# Side-chain swaps in a nanobody against a Vairimorpha tRNA-intron lyase

The target was tRNA-intron lyase from Vairimorpha.

Target sequence: MSFPSLEFKKSVLIEHFKFLGFYVNDGIKYGIDFLLYTDDPSNVHSKYGVLIENNHSFFDLMSVQRVCNSVKKELIVVVFKNSTQFELFSVERFIV

Starting nanobody, numbered sequentially along the chain: QVQLVESGGGLVQAGGSLRLSCAASERTPNIMVMGWFRQAPGKEREFVAAIVWSSGVADYADSVKGRFTISRDNNKNTISLQMNSLKPEDTAVYYCAAASTSSGGFSDDGYAHWGQGTQVTVSS

Modelled complex:
Amino acid sequence: MSFPSLEFKKSVLIEHFKFLGFYVNDGIKYGIDFLLYTDDPSNVHSKYGVLIENNHSFFDLMSVQRVCNSVKKELIVVVFKNSTQFELFSVERFIV
Amino acid sequence: QVQLVESGGGLVQAGGSLRLSCAASERTPNIMVMGWFRQAPGKEREFVAAIVWSSGVADYADSVKGRFTISRDNNKNTISLQMNSLKPEDTAVYYCAAASTSSGGFSDDGYAHWGQGTQVTVSS
């Protein structure tokens, strides 16, 4: 089954998060795809970091989660099932 | 309520071209993605192409890349599928479909609106 291209996935997610009322900026500075803001970015810090899953190892995800945690952002990982269906996962800190 | 009406199907020889169109019966700001699926006899329905309505970003099944082109016309609430270099394997009923964010923006609803389908038959 063909999965959508990364460009398509990003475009779908931007529309989804904007529909939910978030402001959306790129997250390249944190090694993630998007930053979500609950208000105008000039007035607030971003609340969530969003990473589109793409063959990430467990250690890759732990690294991204650690970065998000260090700057007090909640990490959301998105897994696409097809062109329009995706699941959102909130990633909690593991204490090992 | 969105109704989708396909047109442009028919019989064509291998190597030929067809252009399918799909019109949405009413404007709706909730439509996020429109696309084409197809189903050949005895097979499961399969994805062909989709386009994000707001951005125009498109994607395709591997089997049709380079041969098919999806496009949109915002002014007419329509999408089209230009099908070139048609093969007998492309013979199927082609369905237009739309995905919206109608229940709160989660993708679990998938494609909620479907047309009745238009037959495409490619003879050798």
């Amino acid at each position: 089954m063909s999965f959508p291209s990364l460009e398509f996935k990003k475009s779908v997610l931007i529309e989804h998060f904007k529909f939910l009322g978030f402001y959306v900026n790129d997250g390249i500075k944190y090694g993630i795809d998007f930053l979500l803001y609950t208000d105008d970015p000039s007035n607030v810090h971003s609340k969530y970091g969003v990473l589109i899953e793409n063959n990430h190892s467990f250690f890759d995800l732990m690294s991204v989660q650690r970065v998000c945690n260090s700057v007090k952002k909640e990490l959301i990982v998105v897994v696409f099932k097809n062109s329009t269906q995706f699941e959102l996962f909130s990633v909690e800190r593991f204490i090992v | 309520q969105v109704q989708l009406v396909e047109s442009g199907g028919g019989l064509v020889q291998a190597g030929g071209s067809l252009r399918l169109s799909c019109a949405a019966s009413e404007r709706t700001p909730n439509i996020m993605v429109m696309g084409w699926f197809r189903q050949a006899p005895g097979k499961e329905r399969e994805f062909v192409a989709a386009i994000v309505w707001s951005s125009g970003v498109a994607d395709y099944a591997d089997s049709v890349k380079g041969r098919f082109t999806i496009s949109r016309d915002n002014n007419k609430n329509t999408i089209s599928l230009q099908m070139n270099s048609l093969k007998p394997e492309d013979t199927a009923v082609y369905y237009c479909a739309a995905a919206s964010t109608s229940s709160g923006g989660f993708s679990d609803d998938g494609y909620a609106h479907w047309g009745q389908g238009t037959q495409v038959t490619v003879s050798s």

Every structure and outcome here was computed, and none was measured.

## Trial 1

D108N neutralized a CDR3 aspartate whose backbone hydrogen-bonded to target Q85. With this swap, contact with the target was expected to persist unchanged, so the starting design remained the template. N108 kept the bond, which needs no particular side chain.

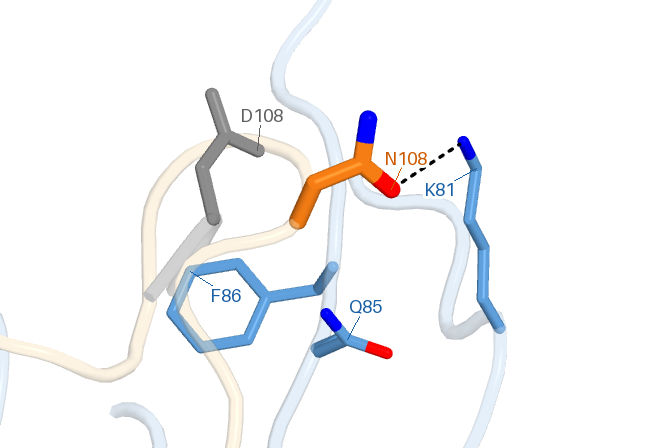
D108N near target K81, Q85 and F86, with the old side chain gray, the new one orange and target residues blue. Dashes in these pictures mark polar contacts in a single prediction; the text counts only contacts that most of the models share.

## Trial 2

G105S added a side chain at a CDR3 position with no consistent target contact. It was predicted to be neutral for binding and was not kept. S105 only grazed target F86, while binder N30 gained contact with target F19.

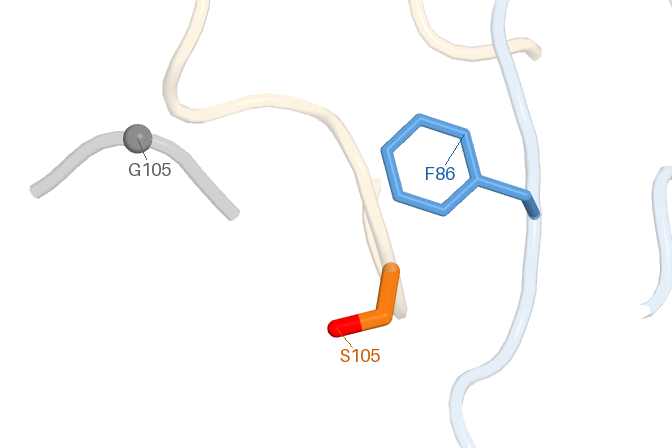
G105S beside target F86, with the old binder laid onto the new pose.

## Trial 3

V52A/G105M shortened a CDR2 valine that rested on target F8 and S11, and enlarged the contact-free G105. Predicted affinity fell, and the template stayed. The complex could not be modelled reliably. Lost nonpolar contact at binder position 52 was a plausible cause, but the methionine could also have contributed.

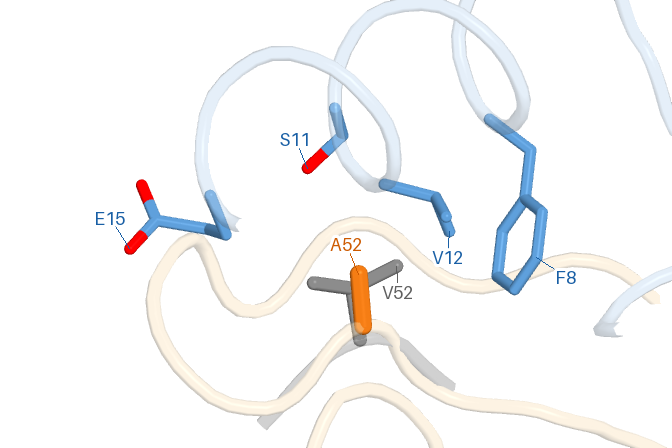
V52A with target F8, S11, V12 and E15.

## Trial 4

V52L lengthened the same valine lying against target F8 and S11. The prediction was looser binding, and the swap was dropped. No dependable binding arrangement emerged. Since leucine is also hydrophobic, shape may have mattered at this position.

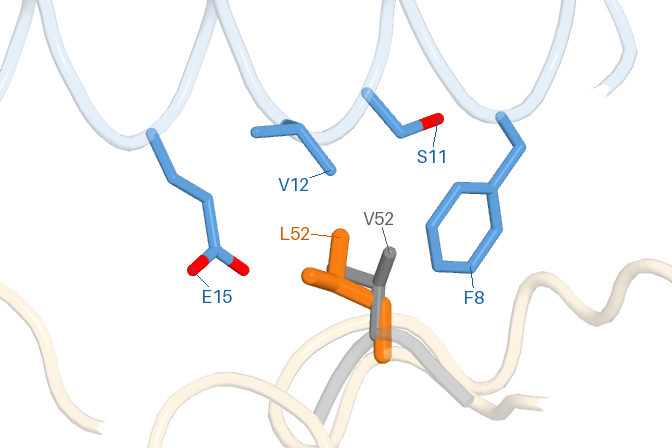
V52L with target F8, S11, V12 and E15.

## Trial 5

D59G/S107Y removed a CDR2 aspartate that hydrogen-bonded to the backbone of target S5 and lay against S5 and F8. It also enlarged a CDR3 serine that skimmed target Q85. The pair counted as neutral for predicted binding and was set aside.

G59 only brushed target F3 and F8, and Y107 brushed target H16 and F86. Binder V33 lost target F8, and binder D108 lost its bond to target Q85. A new hydrogen bond from binder D62 to target S2 may have offset these losses.

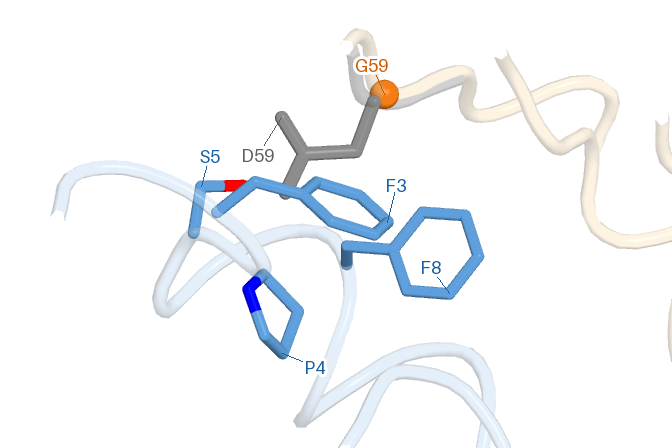
D59G with target F3, P4, S5 and F8.

## Trial 6

D59N/A99F neutralized the aspartate at target S5 and F8, and enlarged a CDR3 alanine touching target T84. Contact with the target was expected to weaken sharply, so the template stood. The binder could not be placed with confidence. A rigid ring might have crowded target T84, although neither swap was tested alone.

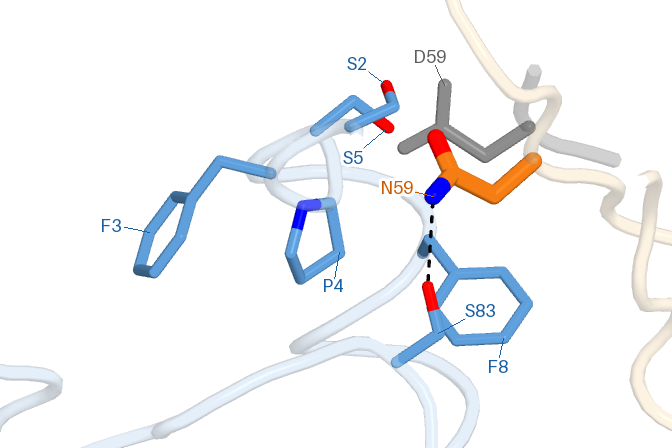
D59N with target S2, F3, P4, S5, F8 and S83.

## Trial 7

T101S/F106M altered two CDR3 residues, a threonine against target F19 and a phenylalanine against target L88. The pair was predicted to be neutral for binding and was not adopted. S101 had no lasting contact, and M106 merely grazed target F86, suggesting that neither original contact was essential.

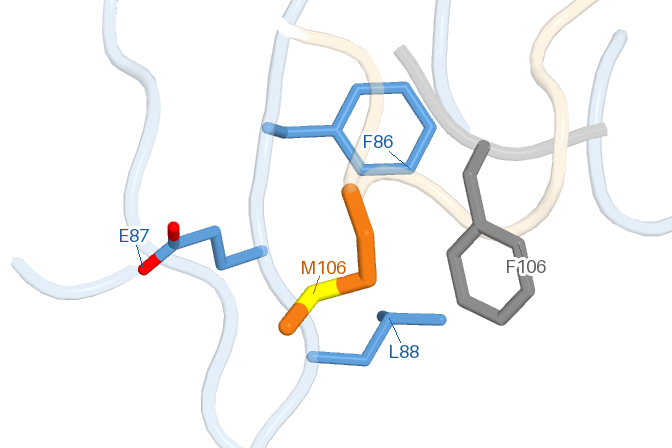
F106M with target F86, E87 and L88, the old binder laid onto the new pose.

## Trial 8

G110R replaced a CDR3 glycine that lightly touched target T84 and Q85. Computed affinity fell, leaving the template in place. The variant gave no reliable complex. Arginine may have lacked room, or the loop may have needed a backbone conformation that glycine adopts more easily.

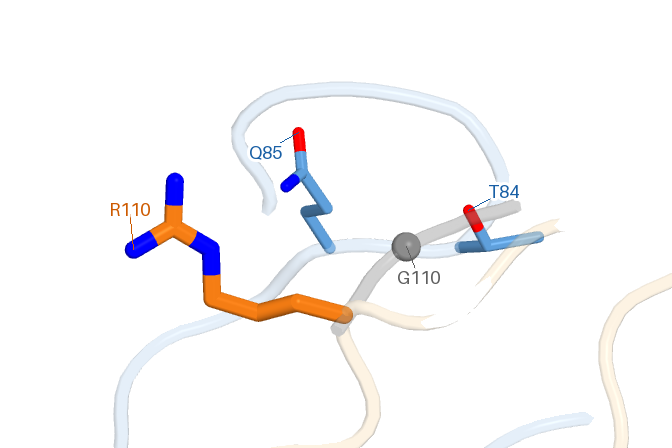
G110R near target T84 and Q85, with the variant laid onto the earlier design's pose.

## Trial 9

F106H put a more polar ring in place of the phenylalanine resting on target L88. The models showed steady binding, and the swap was not kept. H106 made no consistent target contact, further evidence that the phenylalanine contributed little.

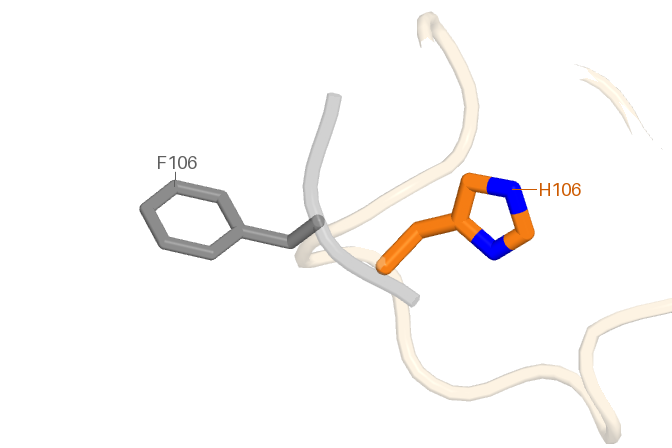
F106H with the old binder laid onto the new pose and no target residue close enough to draw.

## Trial 10

I31N exchanged a CDR1 isoleucine, which had no stable target contact, for a polar amide. It was a predicted upgrade to binding and became the template.

The binder shifted, and N31 settled against target F19. Binder T101 moved from target F19 to V12, binder S54 leaned on target E15, and binder S103 reached target F86. Binder M32 gave up target V12 and E15. An amide can lie against an aromatic ring while staying partly hydrated, which may have suited this spot, though the gain could have come from the wider rearrangement.

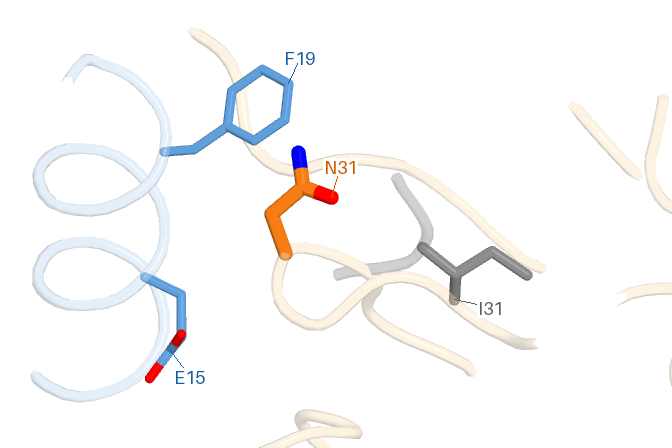
I31N with target E15 and F19, the old binder laid onto the new pose.

## Trial 11

A99Q lengthened the alanine against target T84. Binding was expected to persist unchanged, so the I31N template stayed. Q99 still met target T84, and binder S102 gained target F19. Binder S103 lost target F86, and binder D109 lost a backbone hydrogen bond to target N82. Flexible glutamine may have fitted where a ring would not, although trial 6 had a second swap and a different template.

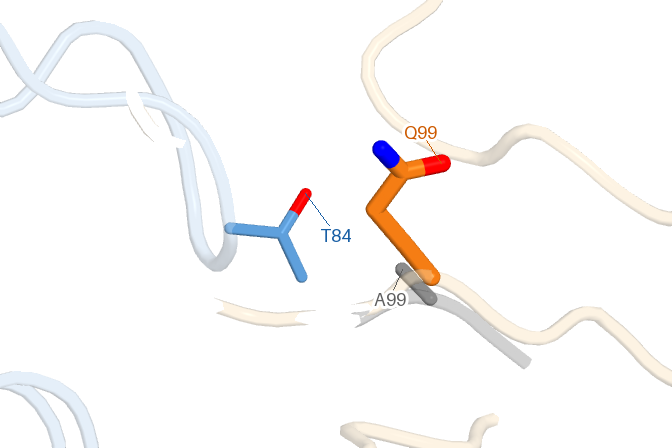
A99Q beside target T84.

## Trial 12

V52F enlarged the valine, which in this template rested only on target F8. It was predicted to be neutral for binding and was not retained. F52 spread across target F8, S11, V12 and E15, and binder T101 gained target T84. However, binder N31 lost target F19, and binder D109 lost its bond to target N82. The contacts did not explain why phenylalanine was tolerated when leucine, on the earlier template, was not.

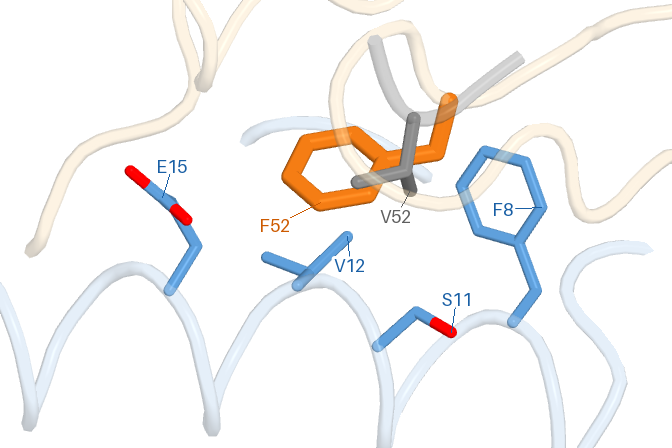
V52F with target F8, S11, V12 and E15.

## Trial 13

N30I made a CDR1 residue that skimmed target E15 hydrophobic. Predicted affinity stayed where it was, as did the template. I30 found no steady partner, so there was probably little for it to bury against.

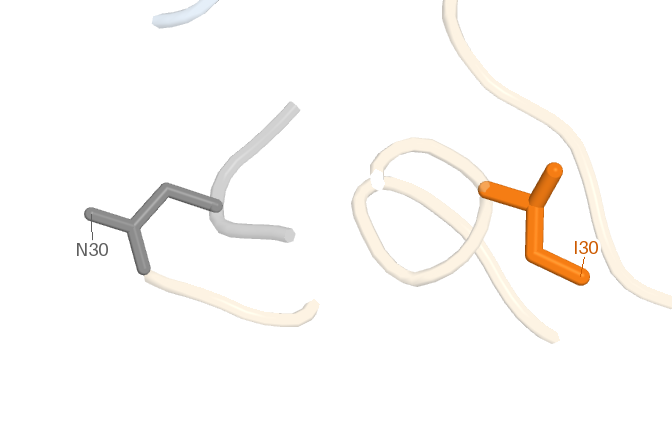
N30I with the old binder laid onto the new pose and no target residue within drawing range.

## Trial 14

V33E placed a charge on a CDR1 position that sat against target T84. The prediction was much looser binding, and the swap was discarded. No trustworthy complex formed in the models. The valine lay near target F8 and V12, where a carboxylate would probably shed water without finding a countercharge.

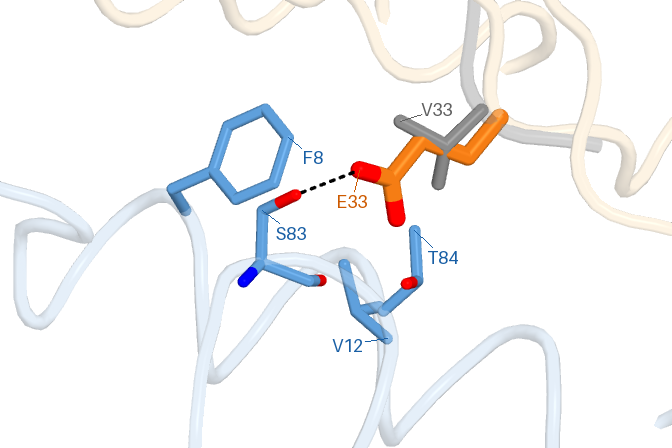
V33E with target F8, V12, S83 and T84.

## Trial 15

A58D/D108S changed a CDR2 alanine that brushed target F8 and the CDR3 aspartate that now only brushed target N82 and Q85. The pair counted as neutral for modelled binding and was left behind. D58 stayed marginal to target F8. The backbone of S108 bonded to target Q85, while binder D109 lost its bond to target N82, perhaps an even trade.

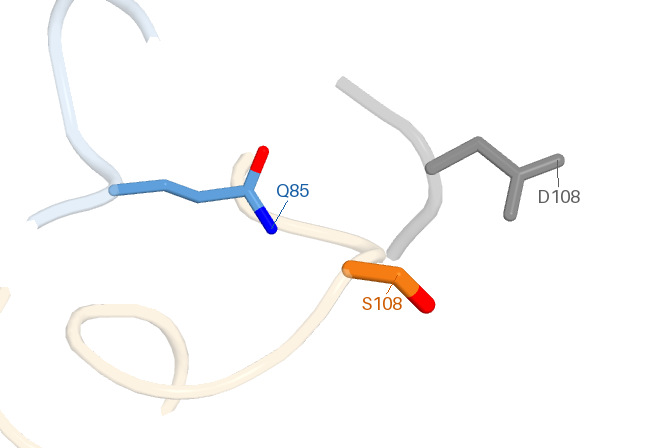
D108S beside target Q85, with the old binder laid onto the new pose.

## Trial 16

S107T added a methyl group to a serine whose backbone now hydrogen-bonded to target Q85. Binding was expected to hold level, and the template was unchanged. T107 only skimmed target Q85, and binder S102 gained target F19. Binder F47, S103 and D109 lost their contacts with target F3, F86 and N82, respectively. The contacts left unclear why these losses cost so little.

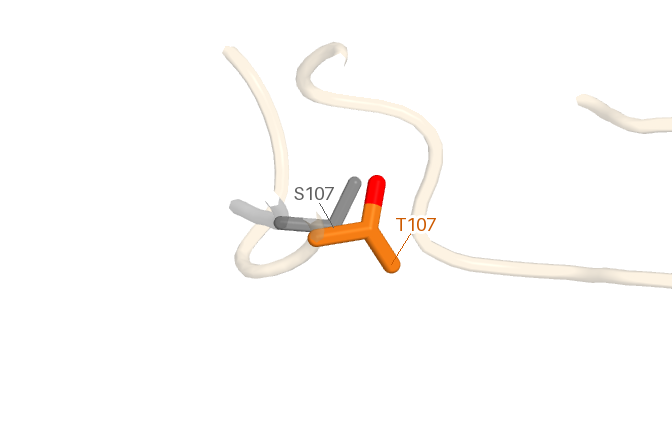
S107T, with no target residue near enough to be drawn.

## Trial 17

N30G/S54G removed two side chains near target E15. N30 in CDR1 had grazed it, while S54 in CDR2 had pressed against it and formed a hydrogen bond. The pair was predicted to be highly beneficial for binding and became the template.

Both glycines touched target E15 only lightly, but binder P29 gained target F19 and binder V52 reached E15. Binder D109 lost its bond to target N82, and binder Y111 left target S83 and T84. Less bulk or freer backbones may have let the loops settle against the target helix. Neither swap could be credited alone.

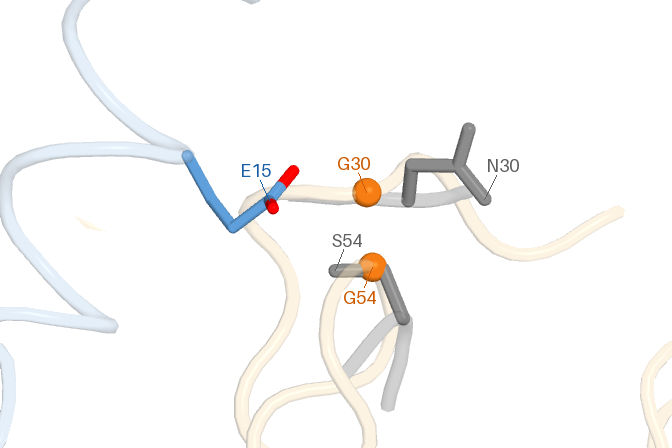
S54G and N30G around target E15.

## Trial 18

D59Y/S107Y replaced the aspartate that lay against target F3 and F8 and hydrogen-bonded to both the backbone and side chain of target S5. It also enlarged the serine skimming target Q85. Predicted affinity fell, and the pair was dropped.

Y59 met target F3, P4, F8 and S83 but made no bond to S5, while Y107 remained marginal to target Q85. Binder F47 and A50 both lost target F3. Because glycine at position 59 had been tolerated alongside S107Y on the earlier template, disruptive bulk seemed a likelier cause than the lost bonds alone.

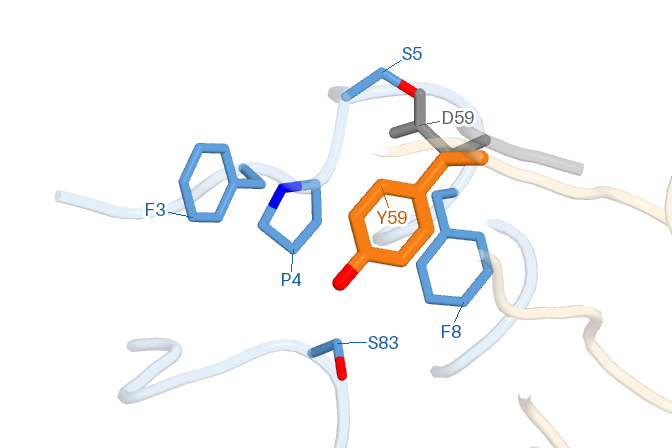
D59Y with target F3, P4, S5, F8 and S83.

## The resulting design

The best design carried N30G/I31N/S54G. It was predicted to bind far better than the starting nanobody, with moderate confidence in the modelled interface.

Final sequence: QVQLVESGGGLVQAGGSLRLSCAASERTPGNMVMGWFRQAPGKEREFVAAIVWGSGVADYADSVKGRFTISRDNNKNTISLQMNSLKPEDTAVYYCAAASTSSGGFSDDGYAHWGQGTQVTVSS

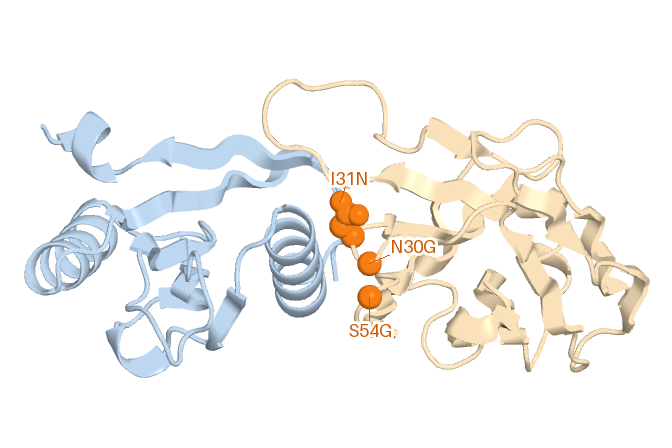
The final complex, with the target pale blue, the binder pale orange and side chains that differ from the start as orange spheres.

## What the target wants

The predictions favored compact, nonpolar side chains around target F8, supplied by binder V33, A50, V52 and V57. Binder F47 and A50 covered target F3. Polar groups served the margins, with binder S55 bonding to target S11, D59 to target S5 and D62 to the backbone of target M1.

Further along the target helix, the models favored binder P29 and N31 against target F19, with glycines at binder positions 30 and 54 near target E15. In CDR3, A99 met target T84, and T101 lay against target V12, H16 and F86 while bonding to H16. The backbones of binder S102 and G104 paired with the target's around T84 and F86, and binder S103 touched target F86 and L88. These contacts suggested a need for small residues that allow close approach, whereas side-chain identity mattered little at binder positions 106 and 108.

The predictions argued against glutamate at binder position 33, leucine at 52 and arginine at 110. Less certainly, since they came only in paired swaps, they also disfavored alanine at 52 and aromatic rings at 59 and 99.